Designing a minibinder against FliS

The starting design is an 81-residue minibinder whose three helices lie against a largely helical surface of FliS, the flagellar secretion chaperone from Desulfitibacter. All structures and changes in binding here come from prediction, not from the lab.

Target: MNAKLNAYKKNQVNTVSKEKLVLMLYDGAIKYLNKSLEVIDNNNPSEAHNHLISSQDIIIGLMSGINFEVGKLGEDLFNLYEYMHHRLVEANTTKDKDIVEEVLNMVKELREAWVQIIGTQKLQPKPYQDREAPATVAINQ

Starting design: MSKKKFKILSKEEAKEKWERLKKEFSKLIKEYKKKLKEVEENGGSDDDKEELKKIYKILINLNLDPDVFGILESFAEEIED

Predicted starting complex, target first:
Amino acid sequence: MNAKLNAYKKNQVNTVSKEKLVLMLYDGAIKYLNKSLEVIDNNNPSEAHNHLISSQDIIIGLMSGINFEVGKLGEDLFNLYEYMHHRLVEANTTKDKDIVEEVLNMVKELREAWVQIIGTQKLQPKPYQDREAPATVAINQ
Amino acid sequence: MSKKKFKILSKEEAKEKWERLKKEFSKLIKEYKKKLKEVEENGGSDDDKEELKKIYKILINLNLDPDVFGILESFAEEIED
């Protein structure tokens, strides 16, 4: 349909750091889980189903991105995502808000942990700062 | 196919694994910050800087295997505003 609109979406994601891509997935999952909670109470199971499927797809995406070369941390996180996915399938079958809220809280906690992790990038040392003293380094740059 | 097959964790097992995972994240972040402070105060060798990069890559690459970045992008593209 609209290739230019899709290109804009793709360019937006491509200009975001890789570290923030995971944060976007967590935020998306949180958004869909909240939307499902809003409509389960209104007896709208078709809309709740669609939102829960979207959140499940995001969890599957997160599982696909796990890097098992980092060892036990990767295995543990994968198992947690798998648990979350399984719980969401059950929540969708039963329309159980308590299960949706359980998973929502887990995603929020993971998001907060991820924010801490990506924050360490601002702490990395820089070899030098040519922007602060351009007059003294103009010969190199 | 080993134990990782996915035996779906019980609610108690998931809670235990999540608490353990939070501890390991905190431990790695604390070690990174401590090492970075020592390097900044005393001057860092190339080996010290490489160690810092290793810890940071473990934390960041945990959730983002570079070989599947395009798959993650496609999931992000499907998220509605």

The binder's first helix runs from target Y83 past L80 and L73 to I117 and L123. The second meets target W114 and Q121, the following loop pairs with the backbone of target G65, and the third helix and tail reach target L21, L25 and I58. Substitutions always name binder residues, and the starting design is our first lead.

1. Binder K4 has no steady contact, while Y56 rests on target T120, Q121 and Q124. Following K4V and Y56Q, how does binding compare? It is predicted to be comparable. Glutamine hydrogen-bonds to target T120, perhaps making up for the lost ring.

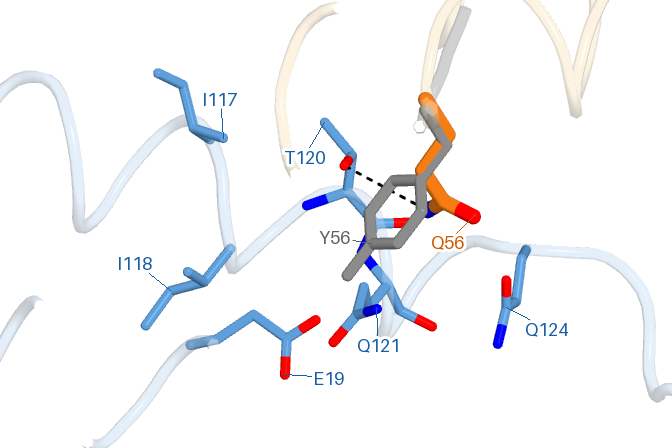
Y56Q near target T120, Q121 and Q124, with the old side chain gray, the new one orange and target residues blue. These views use one predicted model apiece and draw its polar contacts as dashes; the discussion ignores those that don't recur across predictions.

2. Binder Y32 touches target T120, and E80 makes backbone hydrogen bonds with target K31 and Y32. What do Y32F and E80L do to complex formation? It is predicted to be unaffected. Phenylalanine keeps its contact and adds target Q124, while leucine trades the hydrogen bonds for target M24, apparently an even exchange.

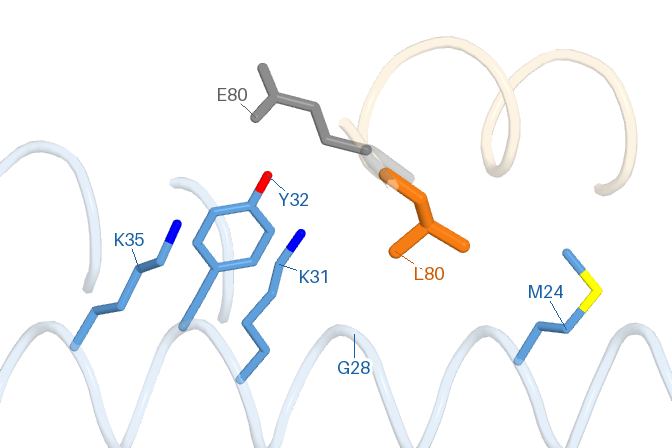
E80L beside target M24, K31 and Y32.

3. Binder L72 sits against target L21, L25 and G65, and E77 grazes target K9, K10 and V13. Do L72I and E77S make a better binder? No, the prediction is about the same. Isoleucine loses target L25 but keeps the other two, which may be enough nonpolar contact.

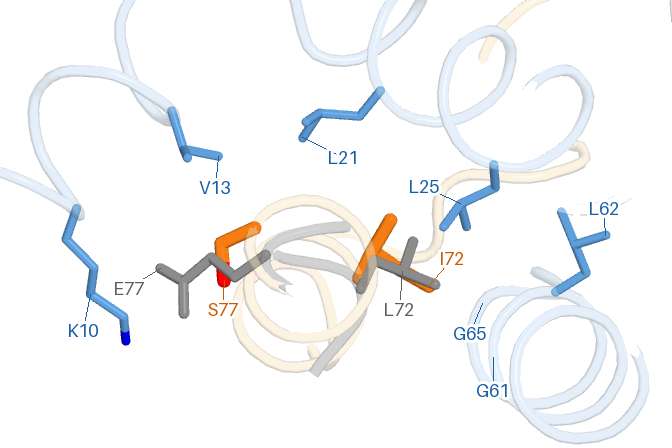
L72I and E77S with target V13, L21, L25 and G65.

4. Binder F25 lies on target L73 and A113, and E77 is at the fringe. How does the candidate with F25L and E77D compare? Its predicted binding is similar. Leucine keeps only target L73 and aspartate has no steady partner, so the lost contacts seem dispensable.

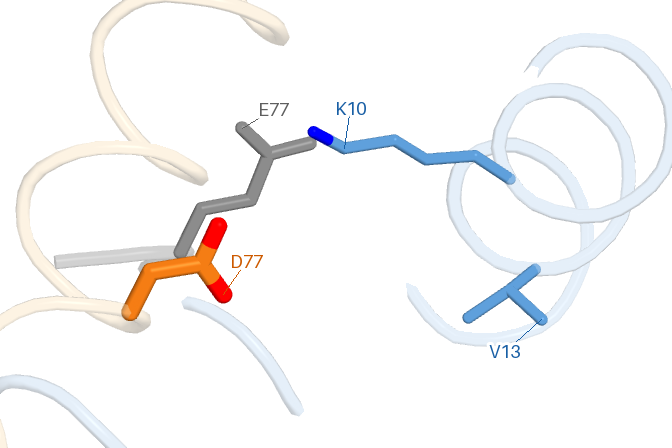
E77D near target K10 and V13.

5. In the binder's loop, N63 touches target V22 and W114 and hydrogen-bonds to Y26 and Y81, while V68 meets target G65. What follows from N63Q and V68K? Complex formation is predicted to be favoured, and this becomes the current lead. Glutamine keeps the bond to target Y81 and exchanges the one to Y26 for the backbone of L62. Its extra reach may suit this partly polar pocket, though lysine, still on target G65, could contribute too.

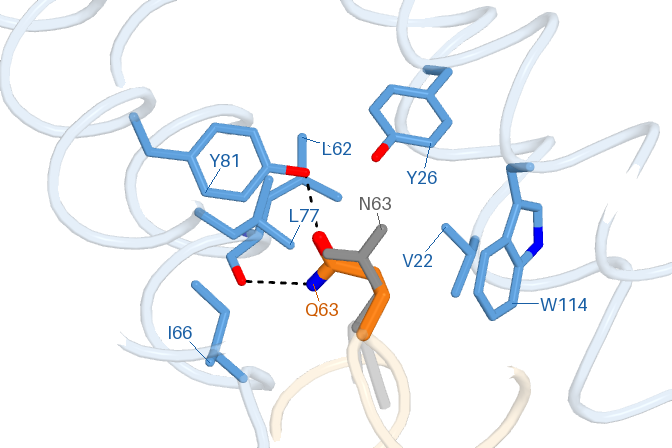
N63Q among target V22, Y26, L62, Y81 and W114.

6. Binder A14 rests on target Y83, and K37 has no steady partner. Do A14R and K37P improve the binder? No, it is predicted to be worse. Arginine gains target M106 and a salt bridge to E102, but contacts with target Q116 and L123 disappear. Proline may disturb the first helix, or arginine may fit poorly.

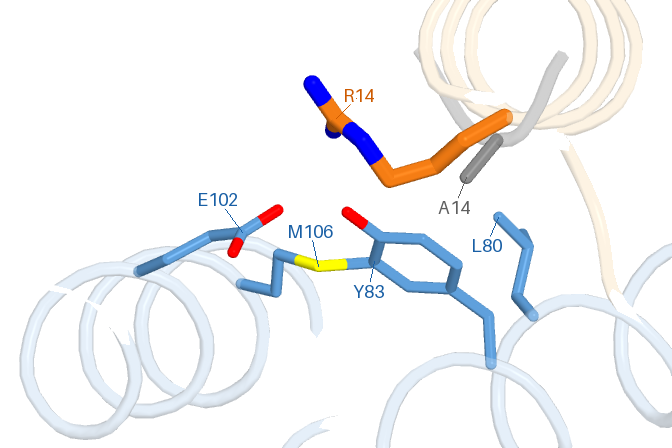
A14R with target Y83, E102 and M106.

7. Binder L59 touches target I117, and I79 nestles against target L25, G28 and I58. How does binding compare after L59Q and I79L? It is predicted to be weaker. Glutamine puts a polar group against target I117, and leucine shifts from target L25 to M24. Either could spoil a nonpolar fit.

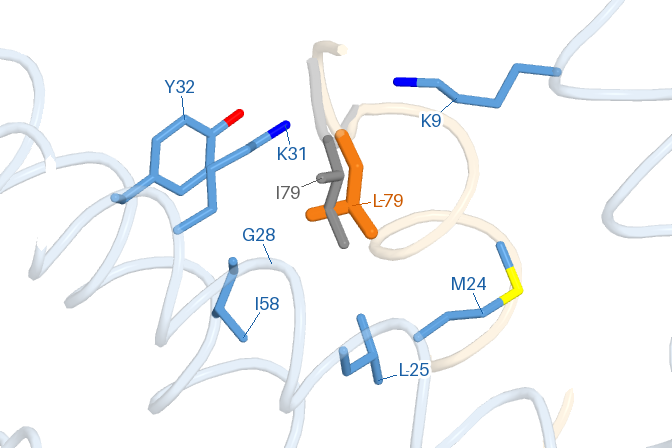
L79 from the I79L substitution, with target M24, L25, G28 and I58.

8. Binder W18 covers target L80, E109 and L110, hydrogen-bonding to E109, while I58 only brushes target V70 and L73. How do W18L and I58T affect complex formation? The prediction favours it, giving a new lead. Leucine gives up the hydrogen bond but keeps all three neighbours and adds target M106. It may fit this largely nonpolar patch better, although threonine, still barely in contact, cannot be ruled out.

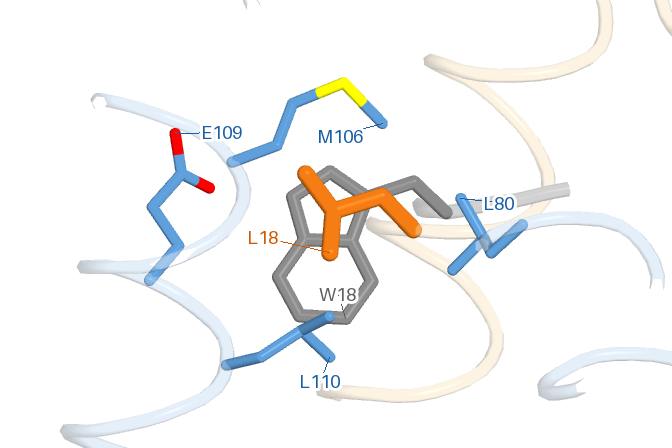
W18L against target L80, M106, E109 and L110.

9. Binder E19 lies near the like-charged target E109, and K68 touches target G65. Do E19A and K68R make a better binder? No, it is predicted to be no different. Arginine keeps the contact and alanine removes the charge pairing, which suggests that any repulsion was minor.

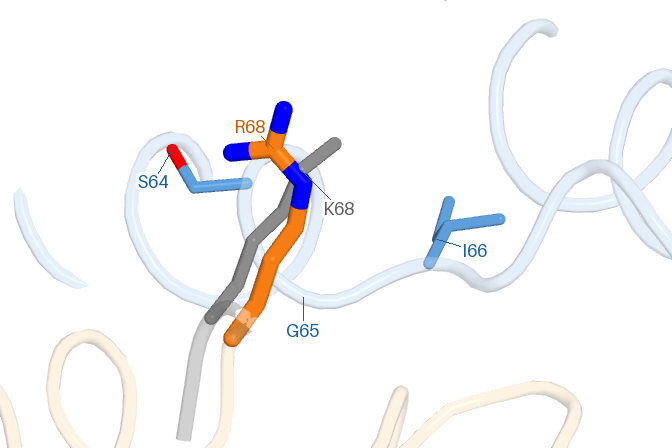
K68R beside target S64, G65 and I66.

10. Binder L21 touches target L77, and L72 meets target L21, L25 and G65. Following L21F and L72M, how does binding compare? It is predicted to be much the same. Phenylalanine adds target L73, L80 and L110, and methionine swaps target L21 for L62. More contact need not mean a better fit.

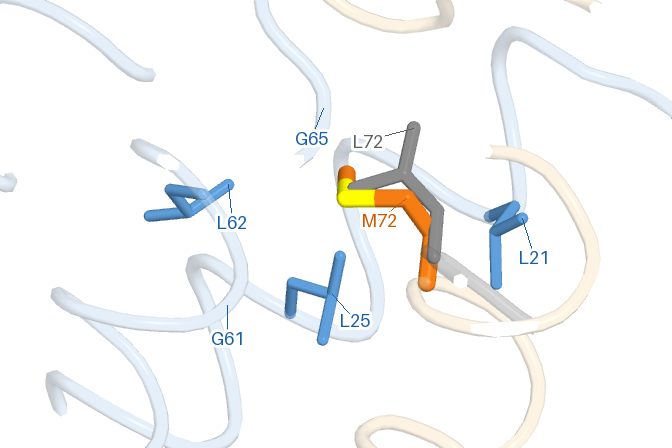
L72M with target L21, L25, L62 and G65.

11. Binder E73 rests on target V13, and I79 on target L25, G28 and I58. What do E73K and I79N do to complex formation? It is predicted to be disfavoured. Lysine makes only glancing contact, asparagine keeps just target I58, and binder E80 loses its backbone hydrogen bonds. A polar side chain probably anchors the tail poorly on this nonpolar patch.

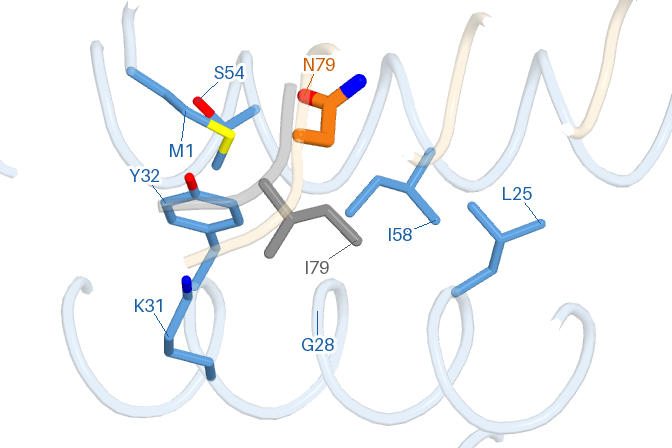
I79N near target L25, G28 and I58.

12. Binder E40 skims target P125, and I79 occupies the same patch as before. Do E40Q and I79E make a better binder? No, a worse one by prediction. Neither new residue has a steady contact, and binder E80 again loses its hydrogen bonds. The charge at 79 likely helps dislodge the tail.

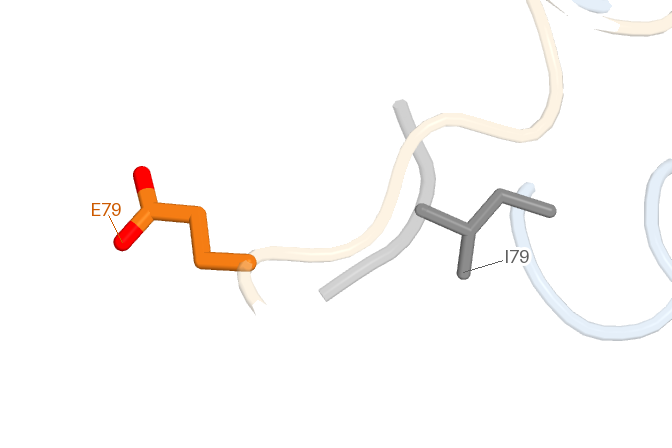
I79E, with the old binder laid onto the new pose and no target residue close enough to draw.

13. Binder K17 and R20 both form salt bridges with target D76, and both lie near the positive target K72. How does binding compare after K17L and R20E? It is predicted to be comparable. Leucine touches target D76 and L80, while glutamate has no steady partner. Lost attraction and relieved repulsion may roughly cancel.

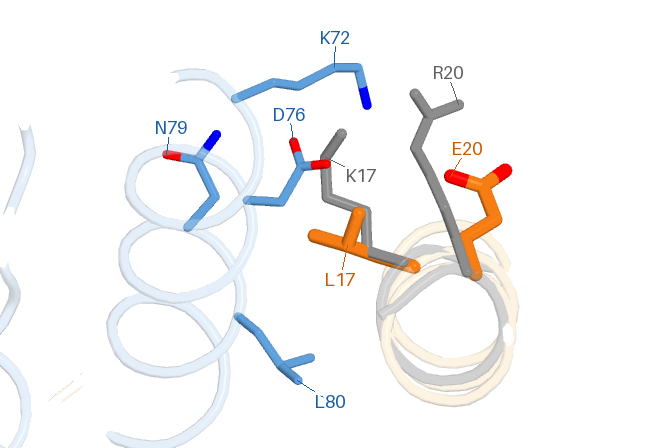
K17L and R20E near target K72, D76 and L80.

14. Binder K22 forms a salt bridge with target E109, and F69 lies on target K18 and L21. What follows from K22E and F69Y? Complex formation is predicted to be essentially unchanged. Tyrosine keeps both contacts, and glutamate now faces a like charge, so the bridge seems to matter little.

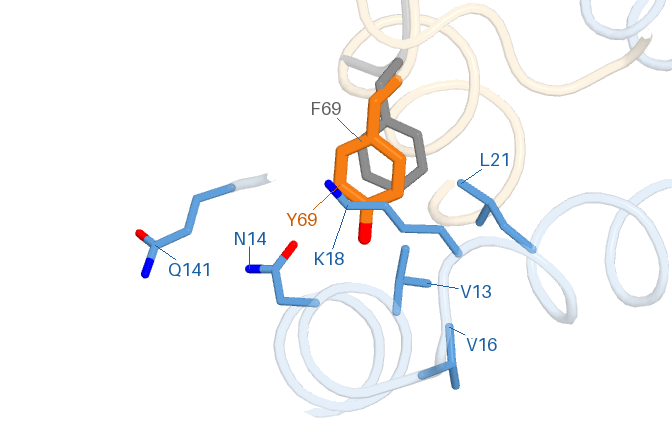
F69Y against target K18 and L21.

15. Binder K33 rests on target L123, and P66 only grazes target N67. Do K33L and P66F improve the binder? No, it is predicted to be far worse. Leucine barely reaches target L123, phenylalanine meets target K18, and binder E80 loses its backbone hydrogen bonds. Proline may have been shaping the loop, but the contacts alone do not explain so large a drop.

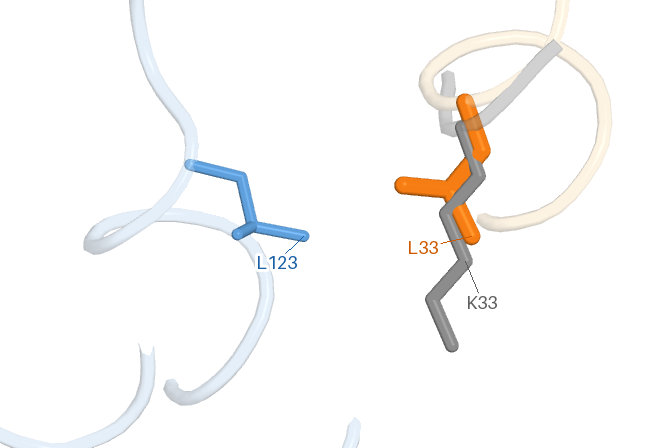
K33L beside target L123.

16. Binder A14 touches target Y83, and L21 touches target L77. Following A14F and L21I, how does binding compare? It is predicted to be far weaker. Both new residues touch more of the target, yet binder L9 loses target Y83 and binder K11 loses target E102. The ring may wedge the helix away, or the branched isoleucine may sit badly in it.

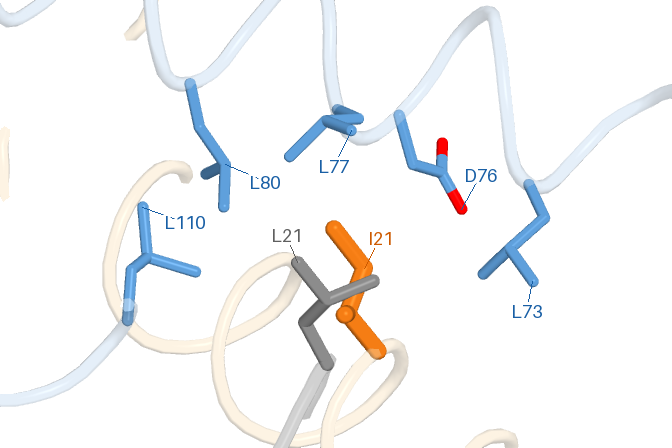
L21I among target L73, D76, L77 and L80.

17. Binder I60 lies against target E19, while L62 touches target V70, L73 and L77 and pairs with the backbone of N67. How do I60H and L62V affect complex formation? It is predicted to be favoured, and this becomes the current lead. Histidine hydrogen-bonds to target E19, T120 and the backbone of I117, plausibly satisfying polar groups that isoleucine could not. Valine loses only target L77, and its share of the gain is unknown.

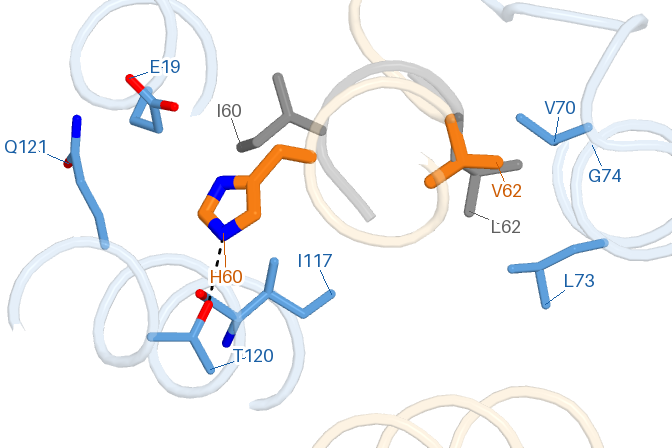
L62V and I60H with target E19, V70, L73, I117 and T120.

18. Binder A14 still rests on target Y83, and L21 now touches target L73, L77 and L80. Do A14G and L21F make a better binder? No, the prediction is worse. Phenylalanine adds target L110, but glycine barely reaches Y83, and binder I8 and L9 lose contacts. Since L21F was tolerated in candidate 10, suspicion falls on glycine, which can loosen a helix.

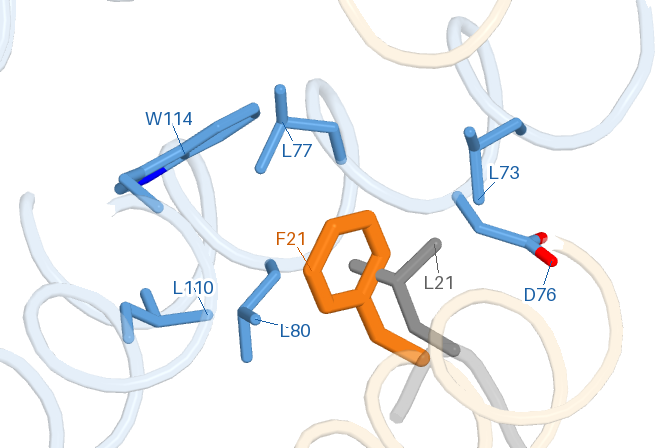
L21F among target L73, L77, L80 and L110.

The best design is candidate 17, carrying W18L, I58T, I60H, L62V, N63Q and V68K. It has a confidently modelled interface and is predicted to bind far better than the start.

Final design: MSKKKFKILSKEEAKEKLERLKKEFSKLIKEYKKKLKEVEENGGSDDDKEELKKIYKTLHNVQLDPDKFGILESFAEEIED

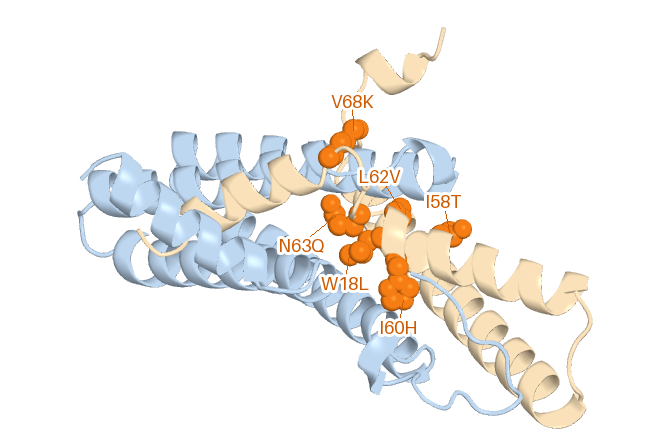
The final complex, with the target pale blue, the binder pale orange and the side chains that differ from the start as orange spheres.

What does this target want? The predictions favour nonpolar side chains at binder 18, 21 and 25, along target L73, L77, L80 and L110, with leucine at 18. They favour hydrogen-bonding residues where the surface offers partners: histidine at 60 for target E19 and T120, and glutamine at 63 for target Y81 and the L62 backbone. These gains came with T58, V62 and K68, so the credit is shared. Binder 69 accepts either aromatic tried, 72 accepts several nonpolar shapes, and the salt bridges from 17, 20 and 22 appear optional.

The predictions also favour keeping alanine at binder 14 against target Y83, and isoleucine at 79 against target L25, G28 and I58. Every candidate that changed either fared worse, though always alongside a second substitution. On similarly paired evidence, they argue against a proline at 37, a polar residue at 59, and replacing K33 and P66 together.